The target is the sulfurtransferase complex subunit TusC from Gammaproteobacteria.

Target sequence: MSFFRIAGLDPVKRKTLTFVTRYAPYGSNKARLTVDAALAAAVFEQKINFLFIDDGVFQLVQNQNAEMIASKTIGKAIETLELYGIENVLVDGSSLEKRLLTPADFSVPVKVLEAEQLQKLTEDSDVVINL

Starting antibody Fv, numbered sequentially along each chain: VH: QVQLQESGPGLVKPSQTLSLTCSFSGFSLSTDGVSVGWIRQPSGKGLEWLAYITSDGNTRYNPSLKSRLTISKDTSKNQVSLKITSVTAADTAVYFCARVGYLRIDYWGQGTLVTVSS VL: DIQMTQSTSSLSASVGDRVTITCRASQRIDNYVAWYQQKPGKAVKLLIYYADNLQSGVPSRFSGSGSGTDYTLTISSLQQEDFATYFCQQIYDYPTTFGQGTKLEIK

Folding the sequences together gives this model.
């Protein structure tokens, strides 16, 4: 059964989908499920925004030790987002500031959004997917 | 209107602790995505970042001064404080407090001069 | 630590001139640079962030450009109120660091 039929997507009409990921790369499989869903949607030529918010911003951080080995698979999947045509890899600026993260901490390039841009992103999206 | 104002002792003797207070208005530290921090400028020299504190109380310090710095906040009073222990003449500077948004310092106070002298 | 170098400490210019101020990082900082204006007795003002984004309320005669290690602040037509000291800042990595400043003086 196709994820796209469950989500109400139709590959004939291009929709703008925004995937929101809120969970750290460790402790659950929710982070990976969101990445996998976005990659699947990108195969069907939908317009994909992928947004890191809250603890999800830690998925962007480079792994430095063995405790982060389980999150290495998610990091590789995030690195492939652009290869699969996901041009809008976005991060909530307030989530970064609250966690004192800087670009030197990240393994991939991202565009940082402020509150007004987040509101506009939601308004301009046909579907917002929070897994 | 966002405004920040520093207050401090003006003159501090060597080996004492320098205490500074930032009072601000037009925003609250309970607002996600903003931090308040301290930057200093010795006379005729460049700007040096000292510390930031977030709405959740997370702190980050300049490593070159970390053991001497303490930043704290009082959200109900819209105040942030900085202490620098064991001051020397090298700590003579204008001290600024500032509001830090993501990847920028969008509002600064006017600064307060602190002189360390016997 | 990432060093930020403003090779010119002082510039003289006239009202109406196009002025360019440069900043070089000791390593790539991938556009994570901000520009500030400082006048004596006044609060420092943010002008530009992320290399080329104009801060709300800043006149459009200010612009930023650059990539990698080399960044530029440009004032397209200098006004009387623009005589000040200008600083760059990298926010790529901690500790965040500033250039030493470029003082823009009236000719």
């Amino acid at each position: 059964m196709s994820f796209f039929r469950i989500a109400g997507l139709d590959p004939v009409k291009r929709k703008t989908l925004t995937f929101v990921t809120r969970y750290a790369p460790y402790g659950s499989n929710k982070a990976r499920l969101t990445v996998d869903a976005a990659l699947a949607a990108a195969v069907f030529e939908q317009k994909i925004n992928f947004l890191f918010i809250d603890d999800g911003v830690f998925q962007l951080v480079q792994n430095q030790n063995a405790e982060m080995i389980a999150s290495k698979t998610i990091g590789k999947a995030i690195e492939t987002l652009e290869l699969y045509g996901i041009e809008n890899v976005l991060v909530d600026g307030s989530s970064l500031e609250k966690r004192l993260l800087t670009p030197a901490d990240f393994s991939v390039p991202v565009k940082v959004l402020e509150a007004e841009q987040l509101q506009k992103l939601t308004e301009d999206s046909d579907v917002v997917i929070n897994l | 209107q966002v405004q920040l104002q520093e207050s401090g002792p003006g003159l501090v003797k060597p080996s004492q602790t320098l205490s500074l207070t930032c009072s601000f208005s037009g925003f609250s530290l309970s607002t996600d995505g903003v931090s308040v921090g301290w930057i200093r400028q010795p006379s005729g020299k460049g700007l040096e970042w000292l510390a930031y504190i977030t709405s959740d109380g997370n702190t980050r310090y300049n490593p070159s001064l970390k053991s001497r710095l303490t930043i704290s906040k009082d959200t109900s009073k819209n105040q942030v404080s900085l202490k620098i222990t064991s001051v020397t003449a090298a700590d003579t500077a204008v001290y600024f407090c500032a509001r830090v948004g993501y990847l920028r310092i969008d509002y600064w106070g006017q600064g307060t001069l602190v002189t360390v002298s016997s | 630590d990432i060093q930020m170098t403003q090779s010119t400490s002082s510039l003289s210019a006239s009202v109406g001139d196009r002025v360019t101020i440069t900043c070089r990082a000791s390593q790539r900082i991938d556009n994570y640079v901000a520009w500030y204006q400082q006048k004596p007795g006044k609060a420092v003002k943010l002008l530009i962030y992320y290399a080329d984004n104009l801060q709300s309320g800043v006149p459009s005669r200010f612009s930023g450009s650059g990539s990698g290690t080399d960044y530029t602040l440009t004032i397209s037509s200098l006004q009387q109120e623009d005589f000040a000291t200008y600083f760059c800042q990298q926010i790529y990595d901690y500790p965040t660091t500033f250039g030493q400043g470029t003082k823009l003086e009236i000719k």

All structures here are computed, and the effect of each substitution is inferred from a predicted interface rather than measured.

What does heavy Asp32Trp + Gly33Tyr do to the starting design? The modelled interaction gets much weaker, so the starting design remains the incumbent. In CDR-H1, Asp32 forms a salt bridge with target Lys98, while Gly33 just grazes target Ser94 and Glu97. The variant cannot be placed reliably, so its contacts are unknown. Losing a charge pair and crowding aromatic rings against a target helix are both plausible causes, but their effects cannot be separated.

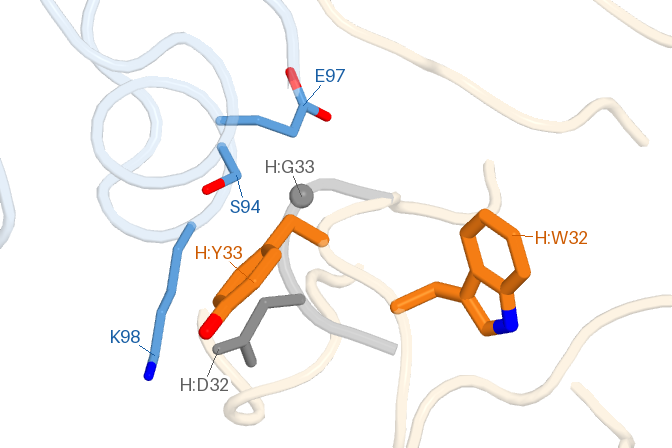
Heavy Asp32Trp + Gly33Tyr is laid onto the earlier pose, with old side chains gray, new ones orange, and target Ser94, Glu97 and Lys98 blue. Here and below, any dashes link polar atoms that lie close in one sampled model; the description keeps to bonds found in a majority of the models.

How does heavy Asn58Lys + light Tyr50Val fare? It strengthens the modelled interaction and becomes the incumbent. In CDR-H2, Lys58 does what the asparagine does, hydrogen bonding to the backbone of target Lys98 and resting against target Leu100. Light position 50, in CDR-L2, has no consistent contact with the target as either tyrosine or valine. The contacts therefore do not explain the gain.

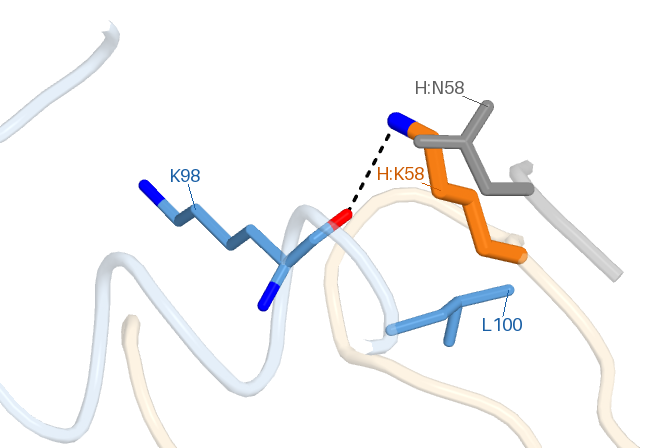
Heavy Asn58Lys is shown with target Lys98 and Leu100.

What happens with heavy Asp32Ile + light Tyr92Glu? The predicted interaction is far weaker than the incumbent's, and the pair is dropped. Heavy Asp32 lies against target Lys98 and pairs with its charge. Light Tyr92, in CDR-L3, covers target Pro103 and Ala104 and makes backbone hydrogen bonds to Thr102 and Ala104. No dependable arrangement emerges for the variant. Isoleucine cannot form a salt bridge, and glutamate brings charge to a nonpolar patch, so either could contribute.

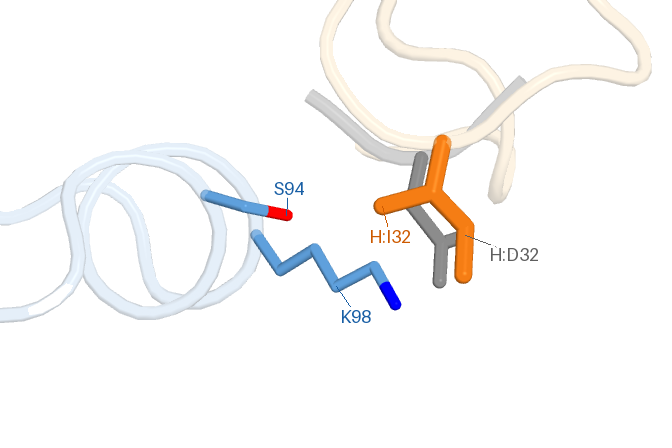
Heavy Asp32Ile is overlaid on the earlier pose beside target Ser94 and Lys98.

Where does heavy Arg60Lys + light Tyr32Val lead? The modelled interaction weakens sharply, and the incumbent stays. Heavy Arg60, in CDR-H2, leans on target Leu100 and hydrogen bonds to its backbone. Light Tyr32, in CDR-L1, meets target Pro103 and Val112 and hydrogen bonds to the backbone of Val110. Both replacements are shorter, which might loosen these sites together, but the variant's placement is too uncertain to tell.

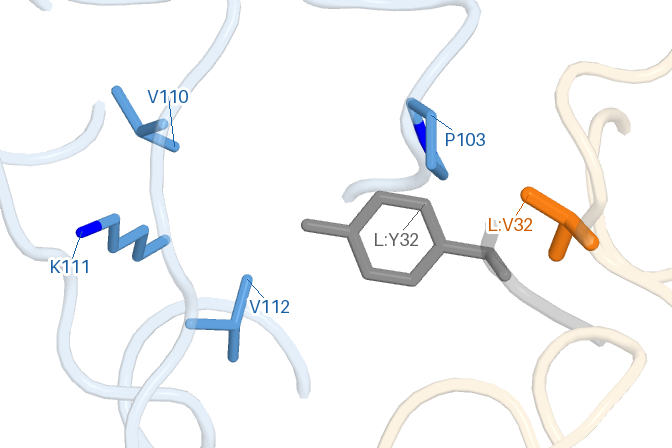
Light Tyr32Val appears with target Pro103, Val110, Lys111 and Val112.

What comes of heavy Gly101Leu on its own? The modelled interaction gets stronger, and this substitution is carried forward. The glycine in CDR-H3 has no lasting contact with the target, whereas leucine brushes target Glu97 and Glu114. Elsewhere, heavy Asp56 now settles against target Lys98. Since the leucine's own contacts are so light, the benefit may come from filling a little space or from restricting a loop that glycine leaves flexible.

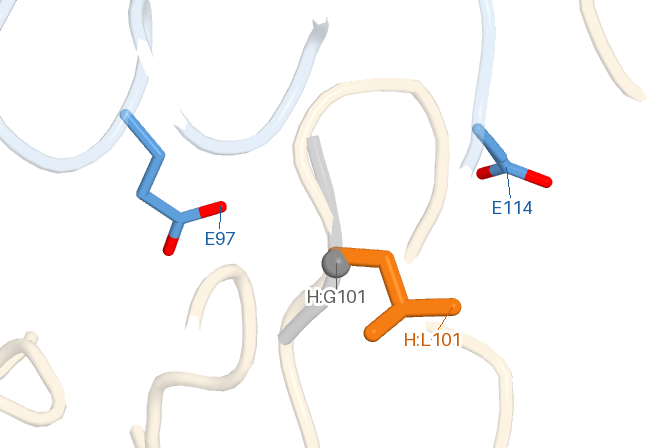
Heavy Gly101Leu is drawn with target Glu97 and Glu114.

How does the design respond to heavy Tyr52Gly + Arg60Tyr? Its predicted interaction becomes much weaker, so neither CDR-H2 substitution is kept. In the incumbent, heavy Tyr52 skims target Glu97 and Leu100, and heavy Arg60 holds Leu100 through packing and a backbone hydrogen bond. The variant yields no trustworthy pose. Glycine may leave a gap or loosen the loop, and tyrosine may fit poorly in place of arginine, but neither effect is isolated.

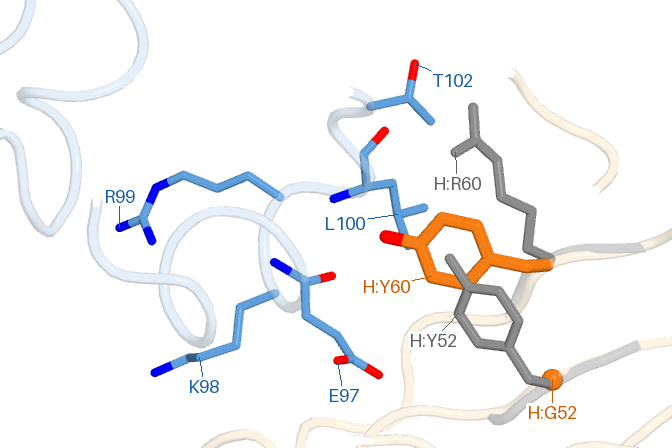
Heavy Tyr52Gly + Arg60Tyr is superimposed on the earlier pose with target Glu97, Lys98, Arg99, Leu100 and Thr102.

What is the effect of heavy Tyr52Lys + light Tyr94Lys? A stronger modelled interaction makes this variant the incumbent. Both tyrosines make only glancing contact, heavy Tyr52 with target Glu97 and Leu100, and light Tyr94 with target Thr102. Now heavy Lys52 forms a salt bridge with target Glu97, and light Lys94, in CDR-L3, forms another with target Asp105. Heavy Thr54 also gains packing against target Leu100, while hydrogen bonds from light Tyr32 to target Val110 and from light Asp93 to target Thr102 disappear. Matching the target's acidic side chains probably outweighs those losses, though the credit belongs to the pair.

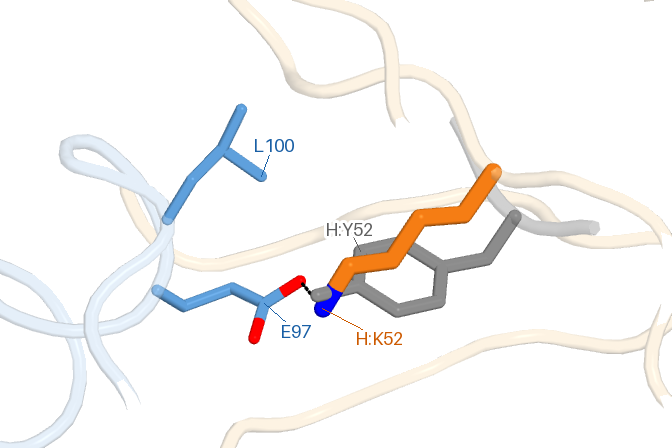
Heavy Tyr52Lys is shown alongside target Glu97 and Leu100.

What does light Tyr92Phe do? The modelled interaction stays about as strong, and the incumbent keeps its tyrosine. Phenylalanine preserves both the packing against target Pro103 and Ala104 and the hydrogen bond between its own backbone and that of Ala104. These side chains differ only by a hydroxyl group, which appears to add little here.

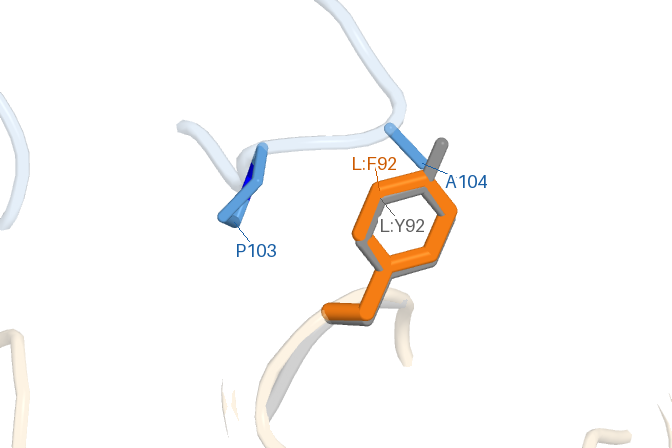
Light Tyr92Phe is pictured with target Pro103 and Ala104.

What about light Val50Tyr, which restores the starting residue? Predicted strength is essentially unchanged, so valine stays. The valine makes no regular contact, and tyrosine only just reaches target Val110, consistent with a position at the rim of the interface. This hints that heavy Asn58Lys accounts for the earlier gain from that pair, although the surrounding design has since changed.

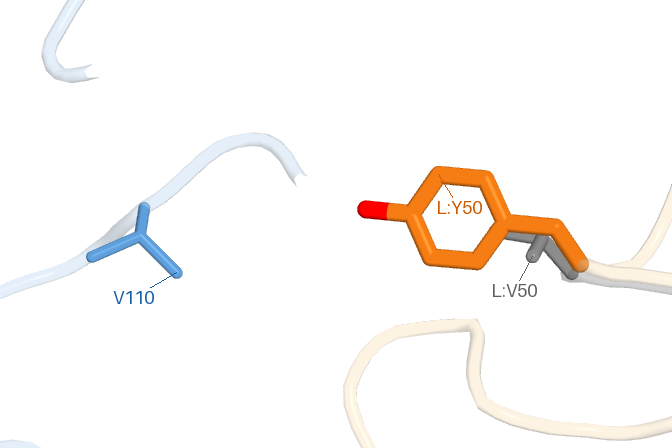
Light Val50Tyr is drawn beside target Val110.

How does heavy Arg60Val compare with the incumbent? The two are about level in modelled strength, and arginine is retained. Valine still rests against target Leu100 but has no side-chain donor for a hydrogen bond to its backbone. Light Lys94 takes up that bond and gives up its salt bridge with target Asp105. This exchange may be how the interface absorbs the loss of the arginine.

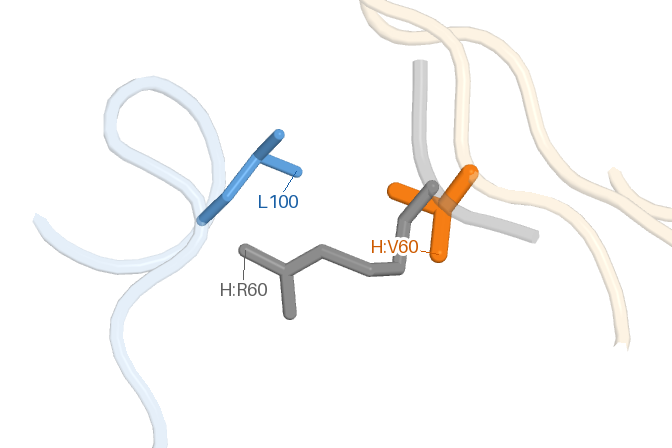
Heavy Arg60Val appears next to target Leu100.

What follows from light Tyr92Gly + Asp93Leu? The modelled interaction weakens greatly, and the variant is set aside. Gly92 only skirts target Thr102, Pro103 and Ala104, without the tyrosine's packing or its backbone hydrogen bond to Ala104. Leu93 contacts target Ala104 as the aspartate does. Light Lys94 gains a hydrogen bond to the backbone of target Leu100, but heavy Lys58 loses its bond to target Lys98. Removing the ring and making CDR-L3 more flexible is a likely explanation, though the leucine may share responsibility.

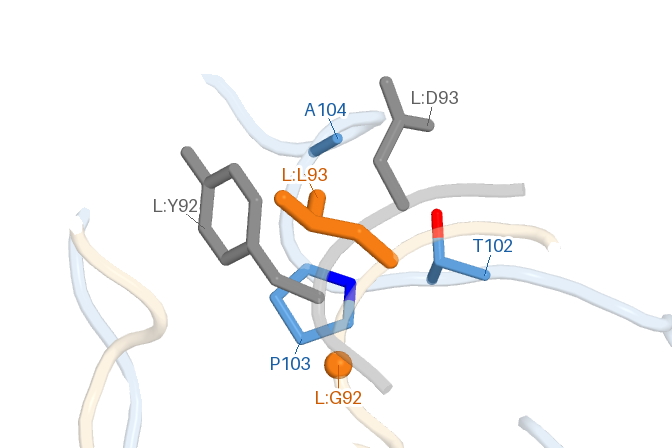
Light Tyr92Gly + Asp93Leu is shown with target Thr102, Pro103 and Ala104.

How does heavy Arg60Glu + light Tyr32Val turn out? The predicted interaction holds roughly steady, and the incumbent stands. Heavy Glu60 keeps the packing against target Leu100, while light Lys94 again takes over the backbone hydrogen bond and leaves target Asp105. Light Val32 reaches target Pro103 but not Val112. In CDR-H3, Tyr102 loses its packing with target Leu101, as does Leu103 with target Val112.

The same light substitution gives a far weaker prediction when paired with heavy Arg60Lys in an earlier design. The lysine now at light position 94 may cushion the change, but the variants also differ in other ways.

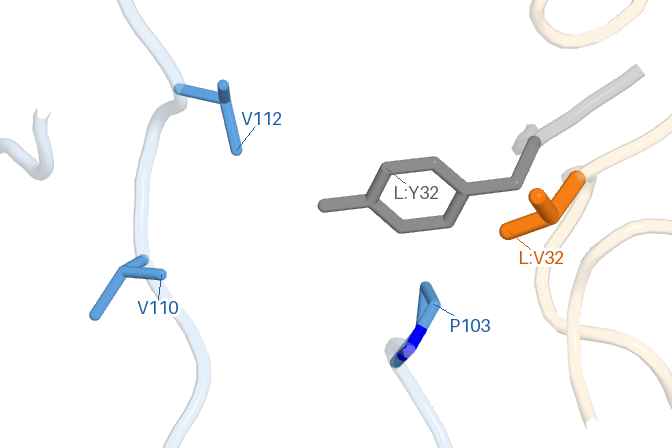
Light Tyr32Val is pictured beside target Pro103, Val110 and Val112.

What results from heavy Asp32Asn + light Tyr32Met? There is little change in modelled strength, and neither substitution is adopted. Heavy Asn32 gives up the salt bridge and packing with target Lys98, keeping only faint contact with it and Ser94. Heavy Lys58 also loses its hydrogen bond to that lysine's backbone. Light Met32 stays on target Pro103 but lets go of Val112. The salt bridge thus seems dispensable in this design, so the earlier losses involving heavy position 32 may reflect bulky nonpolar replacements or their partner substitutions.

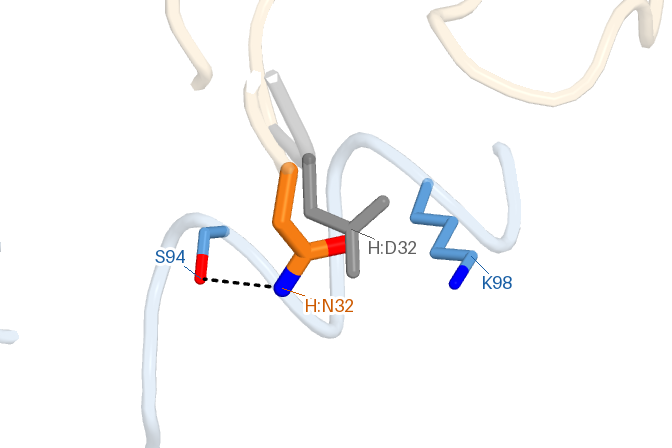
Heavy Asp32Asn is drawn with target Ser94 and Lys98.

And what does heavy Arg60Met bring? The modelled interaction is about the same, leaving the incumbent in place. Methionine lies against target Leu100 without the arginine's hydrogen bond, and light Lys94 once more switches from target Asp105 to the Leu100 backbone. Valine, glutamate and methionine all show this pattern, suggesting that heavy position 60 needs no positive charge when that lysine is available.

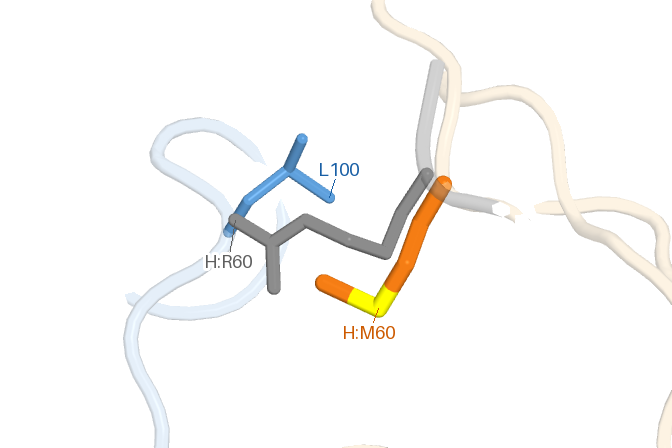
Heavy Arg60Met is shown beside target Leu100.

What happens with heavy Ser35Leu + Lys52Tyr? The modelled interaction gets far weaker, and the incumbent is kept. Heavy Ser35, in CDR-H1, hydrogen bonds to target Glu97, and heavy Lys52 pairs with the same carboxylate. Leu35 merely grazes target Glu97 and Leu100, and Tyr52 hardly reaches Leu100. Heavy Asp56 and Tyr102 also lose packing with target Lys98 and Leu101, respectively. New hydrogen bonds involving backbone atoms link heavy Tyr102 to target Glu97, light Tyr32 to target Val110 and light Tyr92 to target Thr102, but do not make up the difference. Stripping Glu97 of these polar side-chain partners is the likely cost, with neither substitution tested alone.

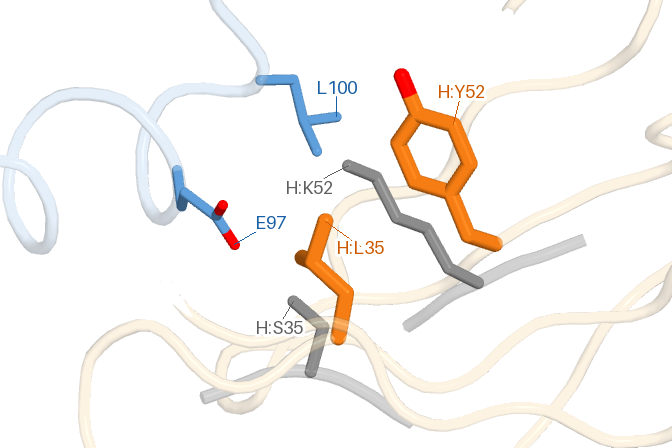
Heavy Ser35Leu + Lys52Tyr appears with target Glu97 and Leu100.

The best design overall carries heavy Tyr52Lys + Asn58Lys + Gly101Leu and light Tyr50Val + Tyr94Lys. Its modelled interaction is far stronger than the starting design's, and its interface is predicted with moderate confidence.

Final sequence: VH: QVQLQESGPGLVKPSQTLSLTCSFSGFSLSTDGVSVGWIRQPSGKGLEWLAKITSDGKTRYNPSLKSRLTISKDTSKNQVSLKITSVTAADTAVYFCARVLYLRIDYWGQGTLVTVSS VL: DIQMTQSTSSLSASVGDRVTITCRASQRIDNYVAWYQQKPGKAVKLLIYVADNLQSGVPSRFSGSGSGTDYTLTISSLQQEDFATYFCQQIYDKPTTFGQGTKLEIK

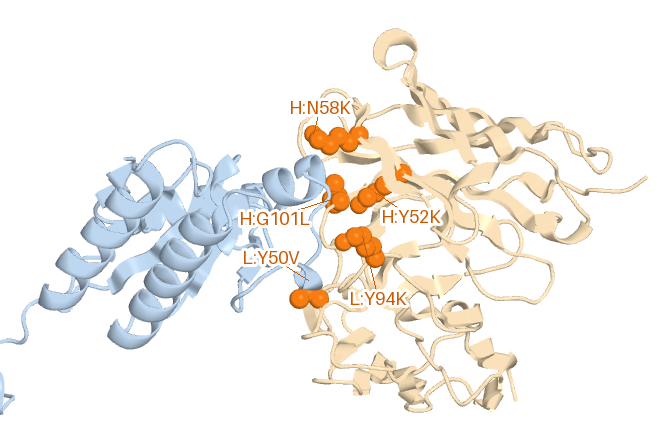
The whole final complex shows the target in pale blue and the binder in pale orange, with side chains that differ from the start as orange spheres.

Against this target, the predictions favor complementary charges around aromatic packing. Target Glu97 is best served by a small hydrogen-bonding residue at heavy position 35 and lysine at heavy 52. Light Lys94 pairs with target Asp105, and heavy Arg104 with target Glu114. Heavy Tyr102 spreads across the surface around target Leu96, Pro103 and Val112, with heavy Leu103 beside it, although heavy positions 102 to 104 are never varied. Light position 92 suits an aromatic ring, either tyrosine or phenylalanine, over target Pro103 and Ala104. Leucine is favored over glycine at heavy 101, and lysine probably over asparagine at heavy 58.

In the final design, the predictions leave latitude at heavy 60 and at light 32 and 50, and accept aspartate or asparagine at heavy 32. On the evidence of paired substitutions, they disfavor bulky nonpolar residues at heavy 32, 33 and 35, glycine at heavy 52, and loss of the ring at light 92.